Engineer: The target is a MarR family transcriptional regulator from Pseudonocardiaceae, possibly just one domain of it.

Target sequence: MTASTLSHRDVEFLKAVADGRVELTASSEPHVYVDGLSCCDQFGARLLIHAGLVRRVPGNGSRIPAKLTDAGRDAIR

Starting nanobody, numbered sequentially: QVQLVESGGGLVQPGGSLRLSCAASGITLSDKDPGWYRQAPGKQRELVARSLFGGLTAYADSVKGRFTISRDNDKSTVYLQMNSLKPEDTAVYYCNIRSLTGGGKVEFESWGQGTQVTVSS

The predicted pose of the binder on its target:
């Protein structure tokens, strides 16, 4: 996914990930939390994760911090 | 001087609706992350809804599907539409407006004085 195909909402989500505000459950279809809240656009957020823009940080717990991949950082440049 | 003033609270029966407003003065909302918190007697204040400036919203599981946060940047006003209200929603509701630097550090944050919402039969 390139920056030219991202909506403002997509960019905002990725910025929230960069700011350390996003957590994911461990499932292959993770539930997405922003600031500890359930994100209203679970489907859109999951598309960005599956596109390789976001990864989970390995760790313990039911909610796992997310970070941007290199592609994710490039997408919001 | 930044000031946030909440309004729209009151007494309502279970199943009813209320719309809270938060009028912000001295601040531009377009690059901020407004949110609504609530605090019931004897409990800690909890975040219930947040609106990011790109249109992304998020909700506590206990209110998702019933509450809707929105904003009007031109009027510097944040709203919380509360439908299907339950006694458990009884609390003082606080408007919060903040901005973050890179890395998630709060750069700016302001709070209102709160508005009471009471849901009882």
């Amino acid at each position: 996914m390139t920056a030219s195909t991202l909506s403002h909402r997509d960019v905002e989500f990725l910025k929230a990930v960069a700011d350390g505000r996003v957590e994911l459950t461990a499932s292959s279809e993770p539930h997405v939390y922003v600031d500890g809240l359930s994100c209203c656009d679970q489907f859109g957020a999951r598309l960005l994760i599956h596109a390789g823009l976001v990864r989970r940080v390995p760790g313990n717990g039911s909610r796992i911090p997310a970070k941007l991949t290199d592609a994710g950082r490039d997408a919001i440049r | 001087q930044v000031q946030l003033v909440e309004s729209g609270g009151g007494l309502v029966q279970p199943g009813g609706s209320l719309r809270l407003s938060c009028a912000a003065s001295g601040i531009t909302l377009s690059d901020k992350d407004p949110g609504w918190y609530r605090q019931a007697p004897g409990k800690q204040r909890e975040l219930v809804a947040r609106s990011l400036f790109g249109g992304l919203t998020a909700y506590a599981d206990s209110v998702k599907g019933r509450f809707t946060i929105s904003r009007d940047n031109d009027k510097s006003t944040v709203y919380l539409q509360m439908n299907s209200l339950k006694p458990e929603d009884t609390a003082v509701y606080y408007c919060n407006i903040r901005s973050l630097t890179g890395g998630g550090k709060v750069e700016f944050e302001s709070w209102g004085q709160g508005t009471q919402v009471t849901v009882s039969s």

Analyst: All structures and binding effects here are inferred by computation, not observed.

Engineer: Binder G104, in CDR3, only grazes target D19. If we introduce G104A, should we expect the binder to improve?

Analyst: Yes, improvement is expected, and this becomes the parent sequence. A104 rests against target R21, so the added methyl probably supplies packing that glycine cannot. Elsewhere, binder D61 gains a hydrogen bond to target Y33, while binder R50 loses its salt bridge to target D35.

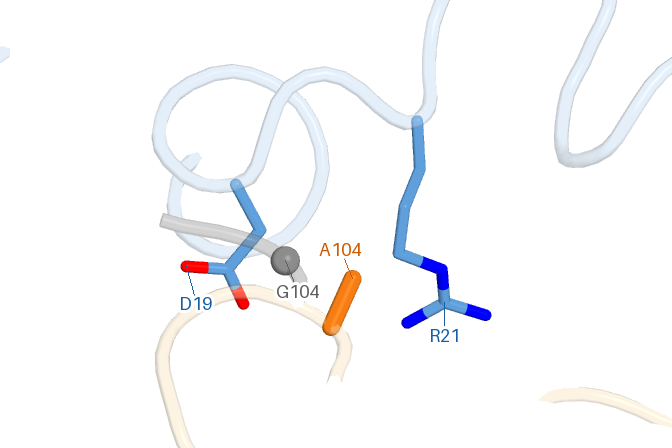
G104A near target D19 and R21, with the old side chain gray, the new one orange and target residues blue. These views use one predicted model apiece and draw its polar contacts as dashes; the description keeps to bonds found in a majority of the models.

Engineer: Binder L56, in CDR2, lies against target C39 and D41, A104 touches target R21, and K105 has no lasting contact. Would L56I+A104G+K105E count as affinity-maturing?

Analyst: No, predicted affinity erodes sharply. I56 shifts to target E12 and F13, and E105 finds no steady partner. Restoring glycine gives up the R21 packing, which may contribute, but the three effects can't be separated.

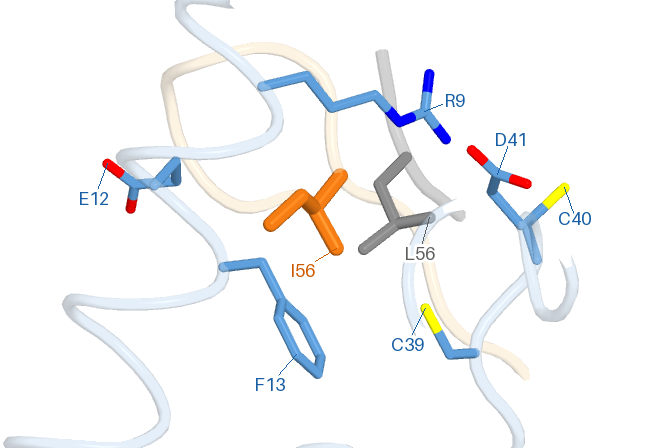
L56I with target R9, E12, F13, C39, C40 and D41.

Engineer: Binder T57 makes a backbone hydrogen bond with target C40, A58 touches target L37, and L100 touches target R21. Estimate whether T57F+A58P+L100I improves, impairs or maintains binding.

Analyst: It likely impairs binding severely, and no reliable pose emerges. A bulky ring and a proline might disrupt the stretch of CDR2 that pairs with the target's backbone, though no single mutation can be blamed yet.

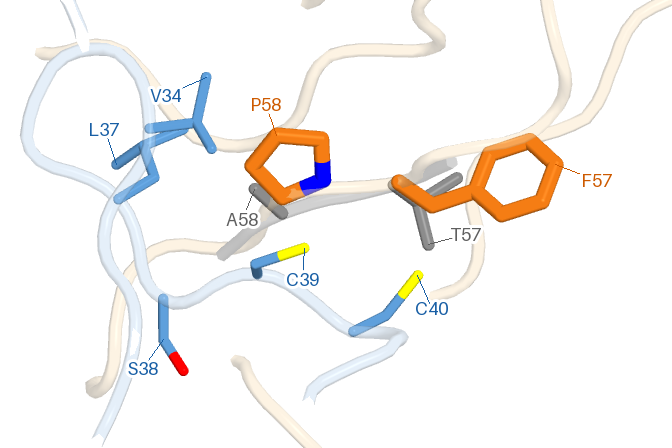
A58P and T57F with target V34, L37, S38, C39 and C40.

Engineer: What does L100F alone do to affinity, given that this CDR3 leucine leans on target R21?

Analyst: It lowers predicted affinity. F100 still meets R21, and binder R50 regains its salt bridge to target D35, but binder D61 loses its links to target Y33 and R63. The cost may lie in those indirect changes.

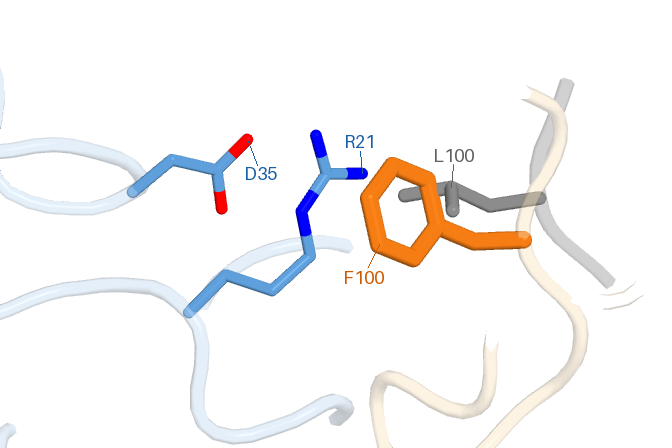
L100F beside target R21 and D35.

Engineer: Binder D33 in CDR1 forms a salt bridge with target R21. Binder R50 brushes target D35 and L37, while R98 pairs with D35 and sits near the like-charged R21. Should we expect D33F+R50N+R98W to help?

Analyst: No, expect a decline. The nanobody is modelled in a different pose, with F33 on target A51 and G52, N50 on target A71, and W98 on target G52 and T69. Removing three charges together probably spoils the match to the original site.

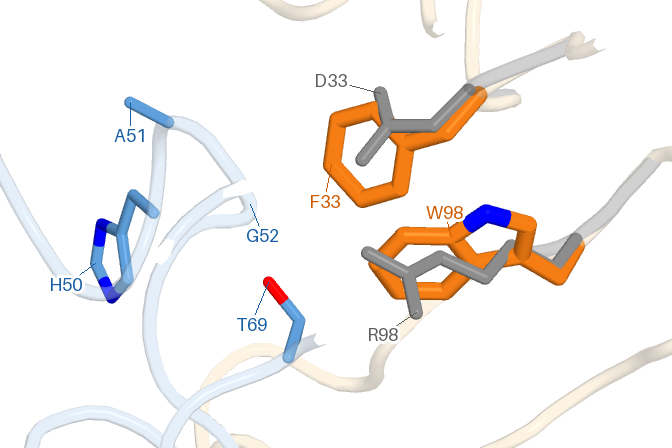
R98W and D33F near target H50, A51, G52 and T69, with the old binder laid onto the new pose.

Engineer: The backbone of binder G55 hydrogen-bonds to target R9. Would G55Q mature affinity?

Analyst: No, the prediction is a large loss, with no dependable pose. Glycine fits tight spaces and allows unusual backbone angles, and this part of CDR2 may need either property.

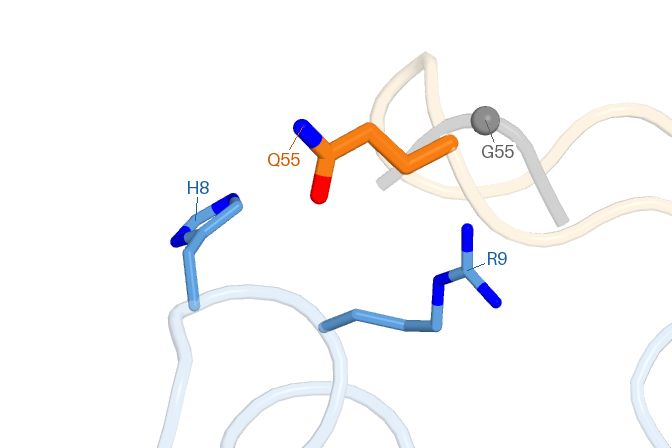
G55Q near target H8 and R9.

Engineer: Take T57F by itself, at the binder residue whose backbone pairs with target C40. Does it improve, impair or maintain binding?

Analyst: It likely impairs binding badly, again leaving no convincing pose. This mutation alone could account for the decline of T57F+A58P+L100I. Even a backbone contact can depend on the side chain, and the ring may simply not fit.

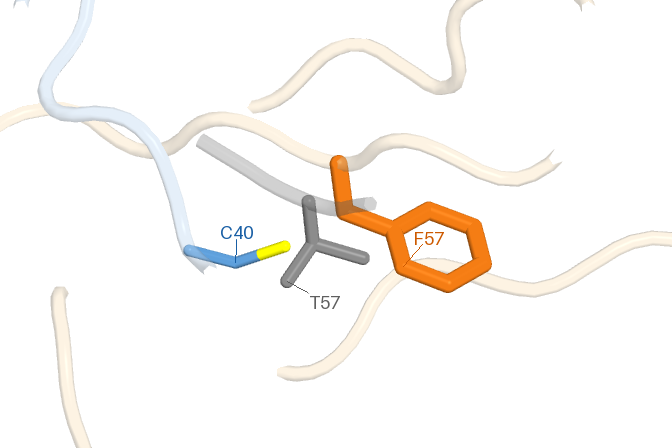
T57F next to target C40.

Engineer: Binder F53 covers E12, F13 and A16 on a target helix, Y59 pairs with the backbone of target S38, and L100 touches target R21. What does F53K+Y59E+L100F do to affinity?

Analyst: It raises predicted affinity, making this the parent sequence. K53 lies against E12, while E59 and F100 keep the old contacts. Binder L56 picks up target F13, and binder R50 takes over the salt bridge to target D35 from R98. Lysine may suit the acidic E12, but no salt bridge appears between them, and no one mutation can claim the gain.

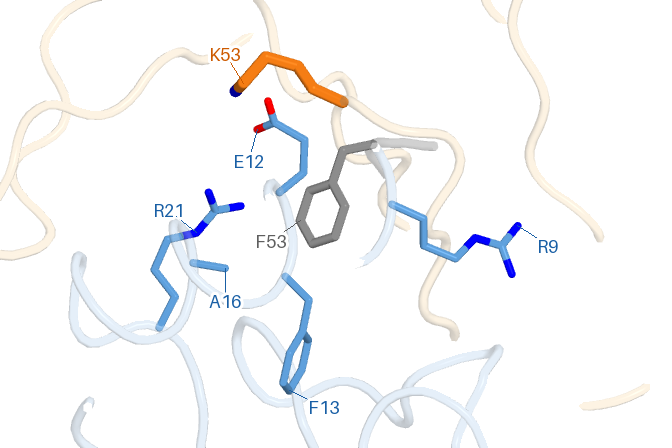
F53K with target R9, E12, F13, A16 and R21.

Engineer: Binder D33 pairs with target R21, K53 touches target E12, and G55 bonds through its backbone to target R9. Should D33I+K53Y+G55V improve the binder?

Analyst: No, expect a steep decline. I33 touches R21 but cannot pair with its charge. Y53 reaches target K15 and hydrogen-bonds to target D19, while V55 rests on R9 and bonds through its backbone to E12. These new contacts may not repay losing the salt bridge and the glycine.

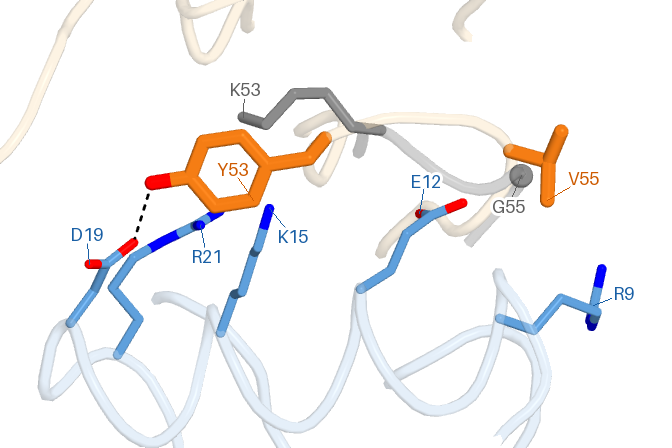
K53Y and G55V with target R9, E12, K15, D19 and R21.

Engineer: Binder A104 now shares a backbone hydrogen bond with target D19. Is A104V an affinity-maturing change?

Analyst: No, predicted affinity stays flat, so alanine remains. Valine keeps the bond and also touches target G20. There seems to be room for a slightly larger side chain, but little reward.

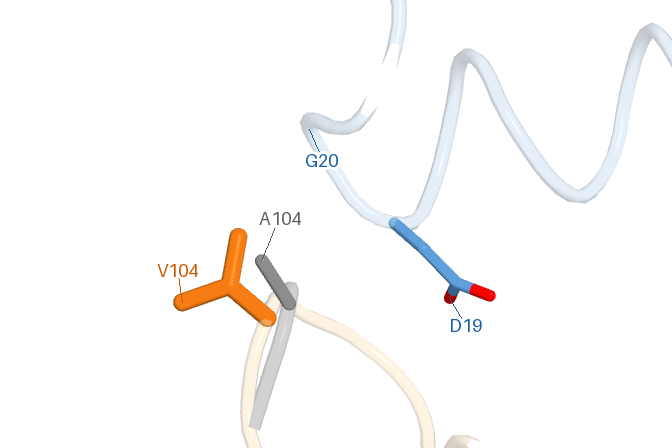
A104V beside target D19 and G20.

Engineer: Binder F100 sits against target R21. Estimate the effect of reverting it with F100L.

Analyst: It likely maintains binding, and the parent sequence stands. Leucine also rests on R21. Binder R98 regains its salt bridge to target D35, while A104 trades its D19 bond for R21 packing. This suggests that the earlier gain came from F53K, Y59E or both, and that phenylalanine's effect depends on the surrounding sequence.

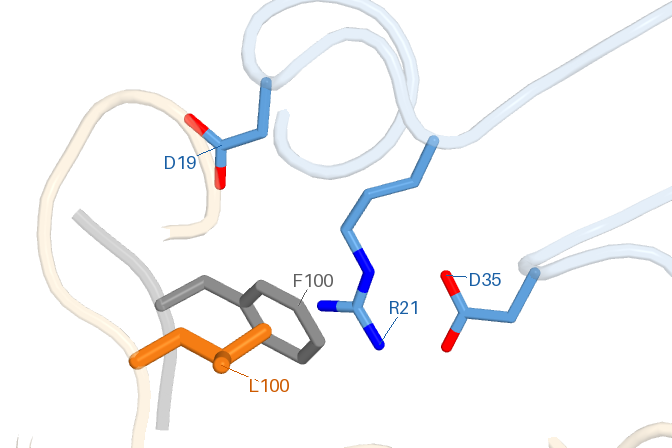
F100L with target D19, R21 and D35.

Engineer: Binder L56 currently touches target R9, F13 and C39. What does L56I alone do to affinity?

Analyst: It raises affinity in the prediction and joins the parent sequence. I56 settles against target E12 and F13, and binder L52 gains contact with target R21. Isoleucine branches closer to the backbone, which may seat CDR2 better against the helix. The decline of L56I+A104G+K105E therefore probably reflects the other mutations or the different background.

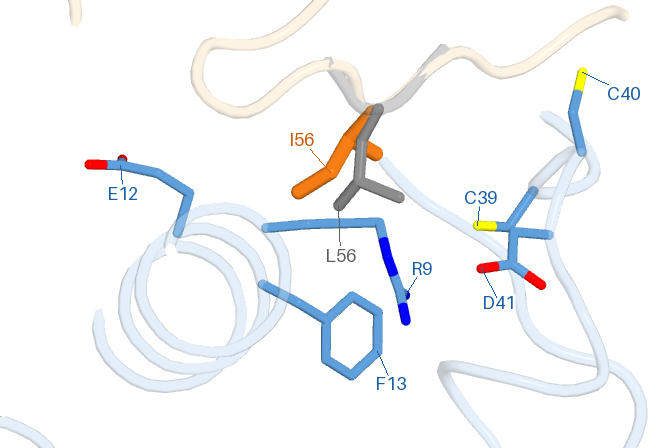
L56I among target R9, E12, F13, C39, C40 and D41.

Engineer: Binder E59 pairs with the backbone of target S38 and touches target C40. Should we expect a gain from E59D?

Analyst: No, expect no meaningful change, so glutamate stays. The shorter aspartate loses the C40 contact but keeps the backbone bond, which is probably what matters here.

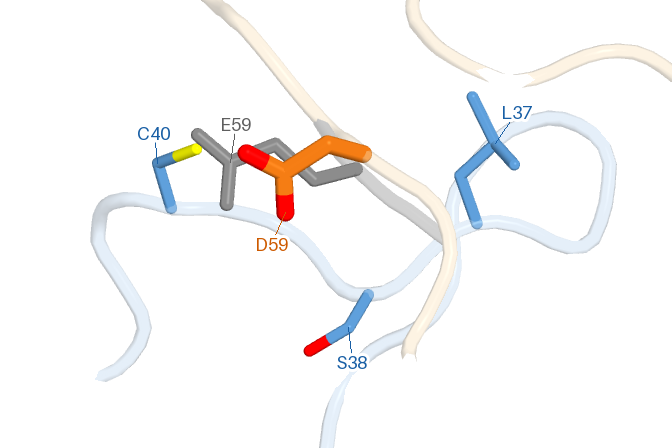
E59D near target L37, S38 and C40.

Engineer: Binder L52, in CDR2, nestles against target R21 and V34. Would L52P mature affinity?

Analyst: No, modelled affinity erodes heavily. Proline hardly reaches either residue, and binder K53 ends up near the like-charged R21. Lost nonpolar packing and a constrained backbone are both plausible causes.

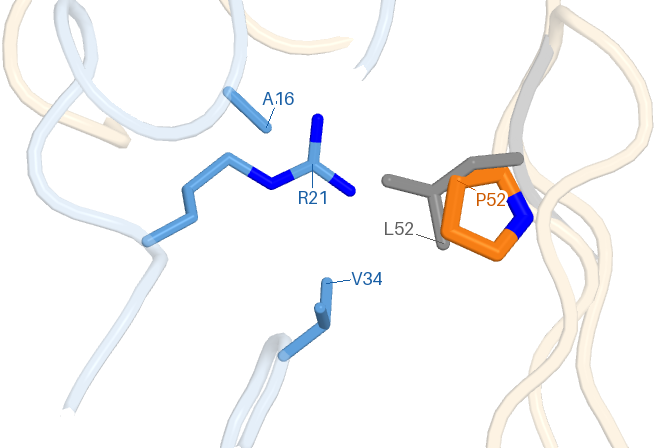
L52P with target A16, R21 and V34.

Engineer: Binder R50 lies against target D35 and forms a salt bridge with it, despite the nearby positive charge of target R21. Does R50Y improve, impair or maintain binding?

Analyst: It likely impairs binding greatly. The pose changes, placing Y50 against the target's F43 and L47. Tyrosine cannot pair with the charge on D35, so arginine probably helps hold the nanobody at this site.

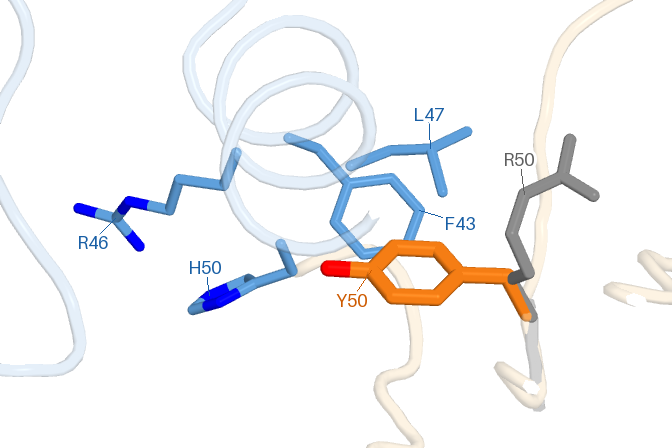
R50Y near target F43, R46, L47 and H50, with the old binder laid onto the new pose.

Engineer: Binder R50 pairs with target D35, T57 bonds to the backbone of target C40, and T101 just skims target D19. What does R50E+T57N+T101Q do to affinity?

Analyst: It lowers predicted affinity drastically, with no trustworthy pose. Glutamate would put a negative charge beside D35, a likely source of repulsion, though the other mutations may share the blame.

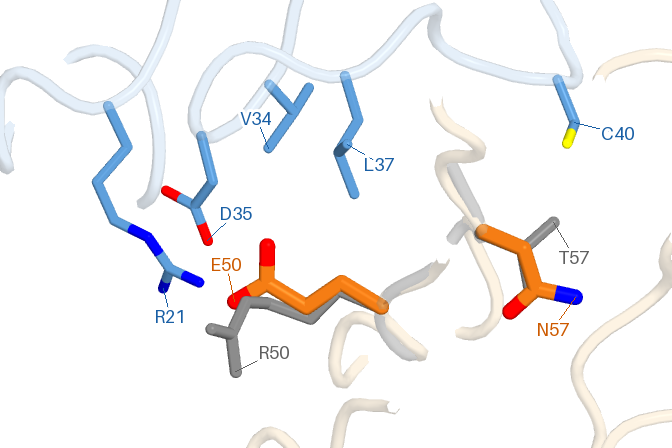
R50E and T57N with target R21, V34, D35, L37 and C40, the variant laid onto the earlier design's pose.

Engineer: Back at binder E59, with its backbone bond to target S38 and contact with target C40, should E59Y bring an improvement?

Analyst: No, expect essentially the same binding, and E59 is retained. Tyrosine keeps the backbone bond without the C40 contact. With three side chains tolerated here, F53K becomes the likeliest source of the gain from F53K+Y59E+L100F, although it is never tested alone.

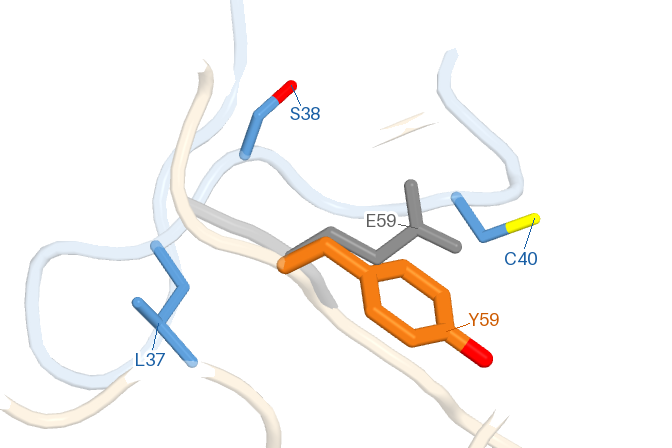
E59Y beside target L37, S38 and C40.

Engineer: Binder T57 still holds its backbone bond to target C40. Would T57P be considered affinity-maturing?

Analyst: No, predicted affinity falls a long way. P57 keeps that bond and even packs against C40, but binder L52 loses target R21, I56 loses target E12, and A104 loses its bond to target D19. The rigid ring may shift the surrounding interface.

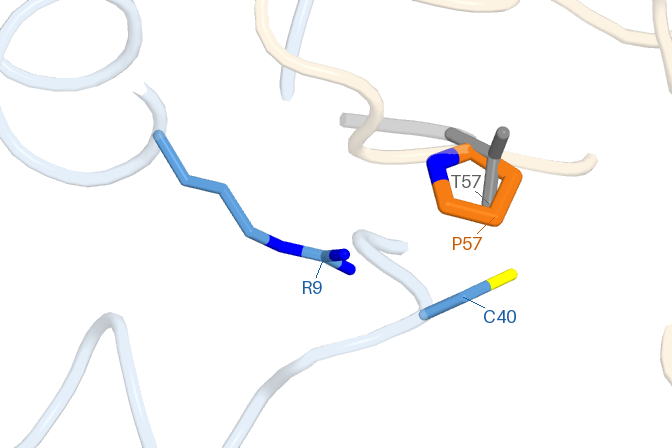
T57P with target R9 and C40.

Engineer: Binder F100 rests on target R21. Estimate what F100Y does to binding.

Analyst: It likely maintains binding, so the parent sequence is unchanged. Tyrosine keeps the R21 contact and adds a hydrogen bond to target D35. That bond may only offset the hydroxyl's lost interactions with water.

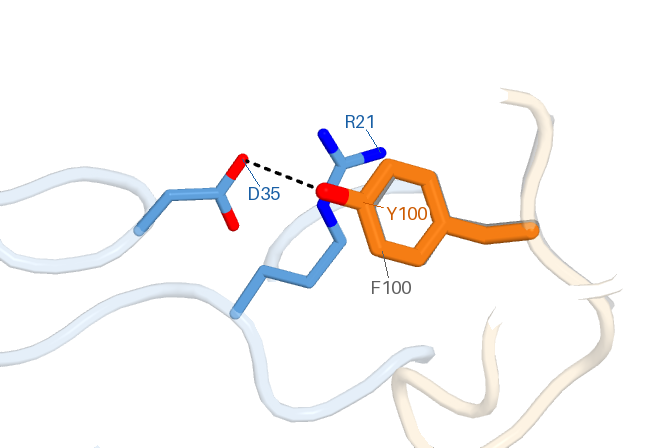
F100Y next to target R21 and D35.

Engineer: Which design is best overall?

Analyst: The one carrying F53K+L56I+Y59E+L100F+G104A. It is predicted to bind far better than the starting nanobody, with a confidently modelled interface.

Its sequence: QVQLVESGGGLVQPGGSLRLSCAASGITLSDKDPGWYRQAPGKQRELVARSLKGGITAEADSVKGRFTISRDNDKSTVYLQMNSLKPEDTAVYYCNIRSFTGGAKVEFESWGQGTQVTVSS

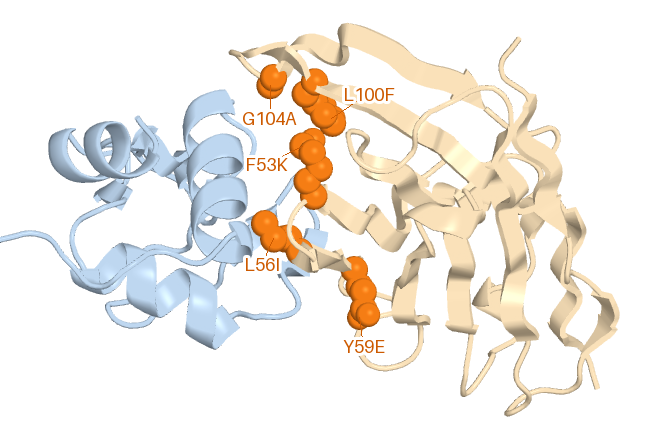
The final complex, with the target pale blue, the binder pale orange and side chains that differ from the start as orange spheres.

Engineer: What does this target want from a binder?

Analyst: The predictions favor a CDR2 that pairs backbone to backbone with the target, binder T57 with C40 and position 59 with S38. Threonine is preferred at 57, while 59 accepts glutamate, aspartate or tyrosine. Against target E12 and F13, they favor isoleucine at binder 56 and, less certainly, lysine at 53, with glycine kept at 55.

Around target R21 and D35, they favor complementary charges from binder D33 and R50, with L52 packing against target R21 and V34. In CDR3, position 100 takes leucine, phenylalanine or tyrosine in the later designs, and alanine or valine suits 104. Framework contacts persist but are untested: binder L47 with target L37, D61 with target R63, and K64 with target S38.

The predictions argue against proline at binder 52 or 57, a bulky ring at 57, and replacing G55 or R50. An extra contact is no guarantee of better predicted binding, especially when it disturbs those already in place.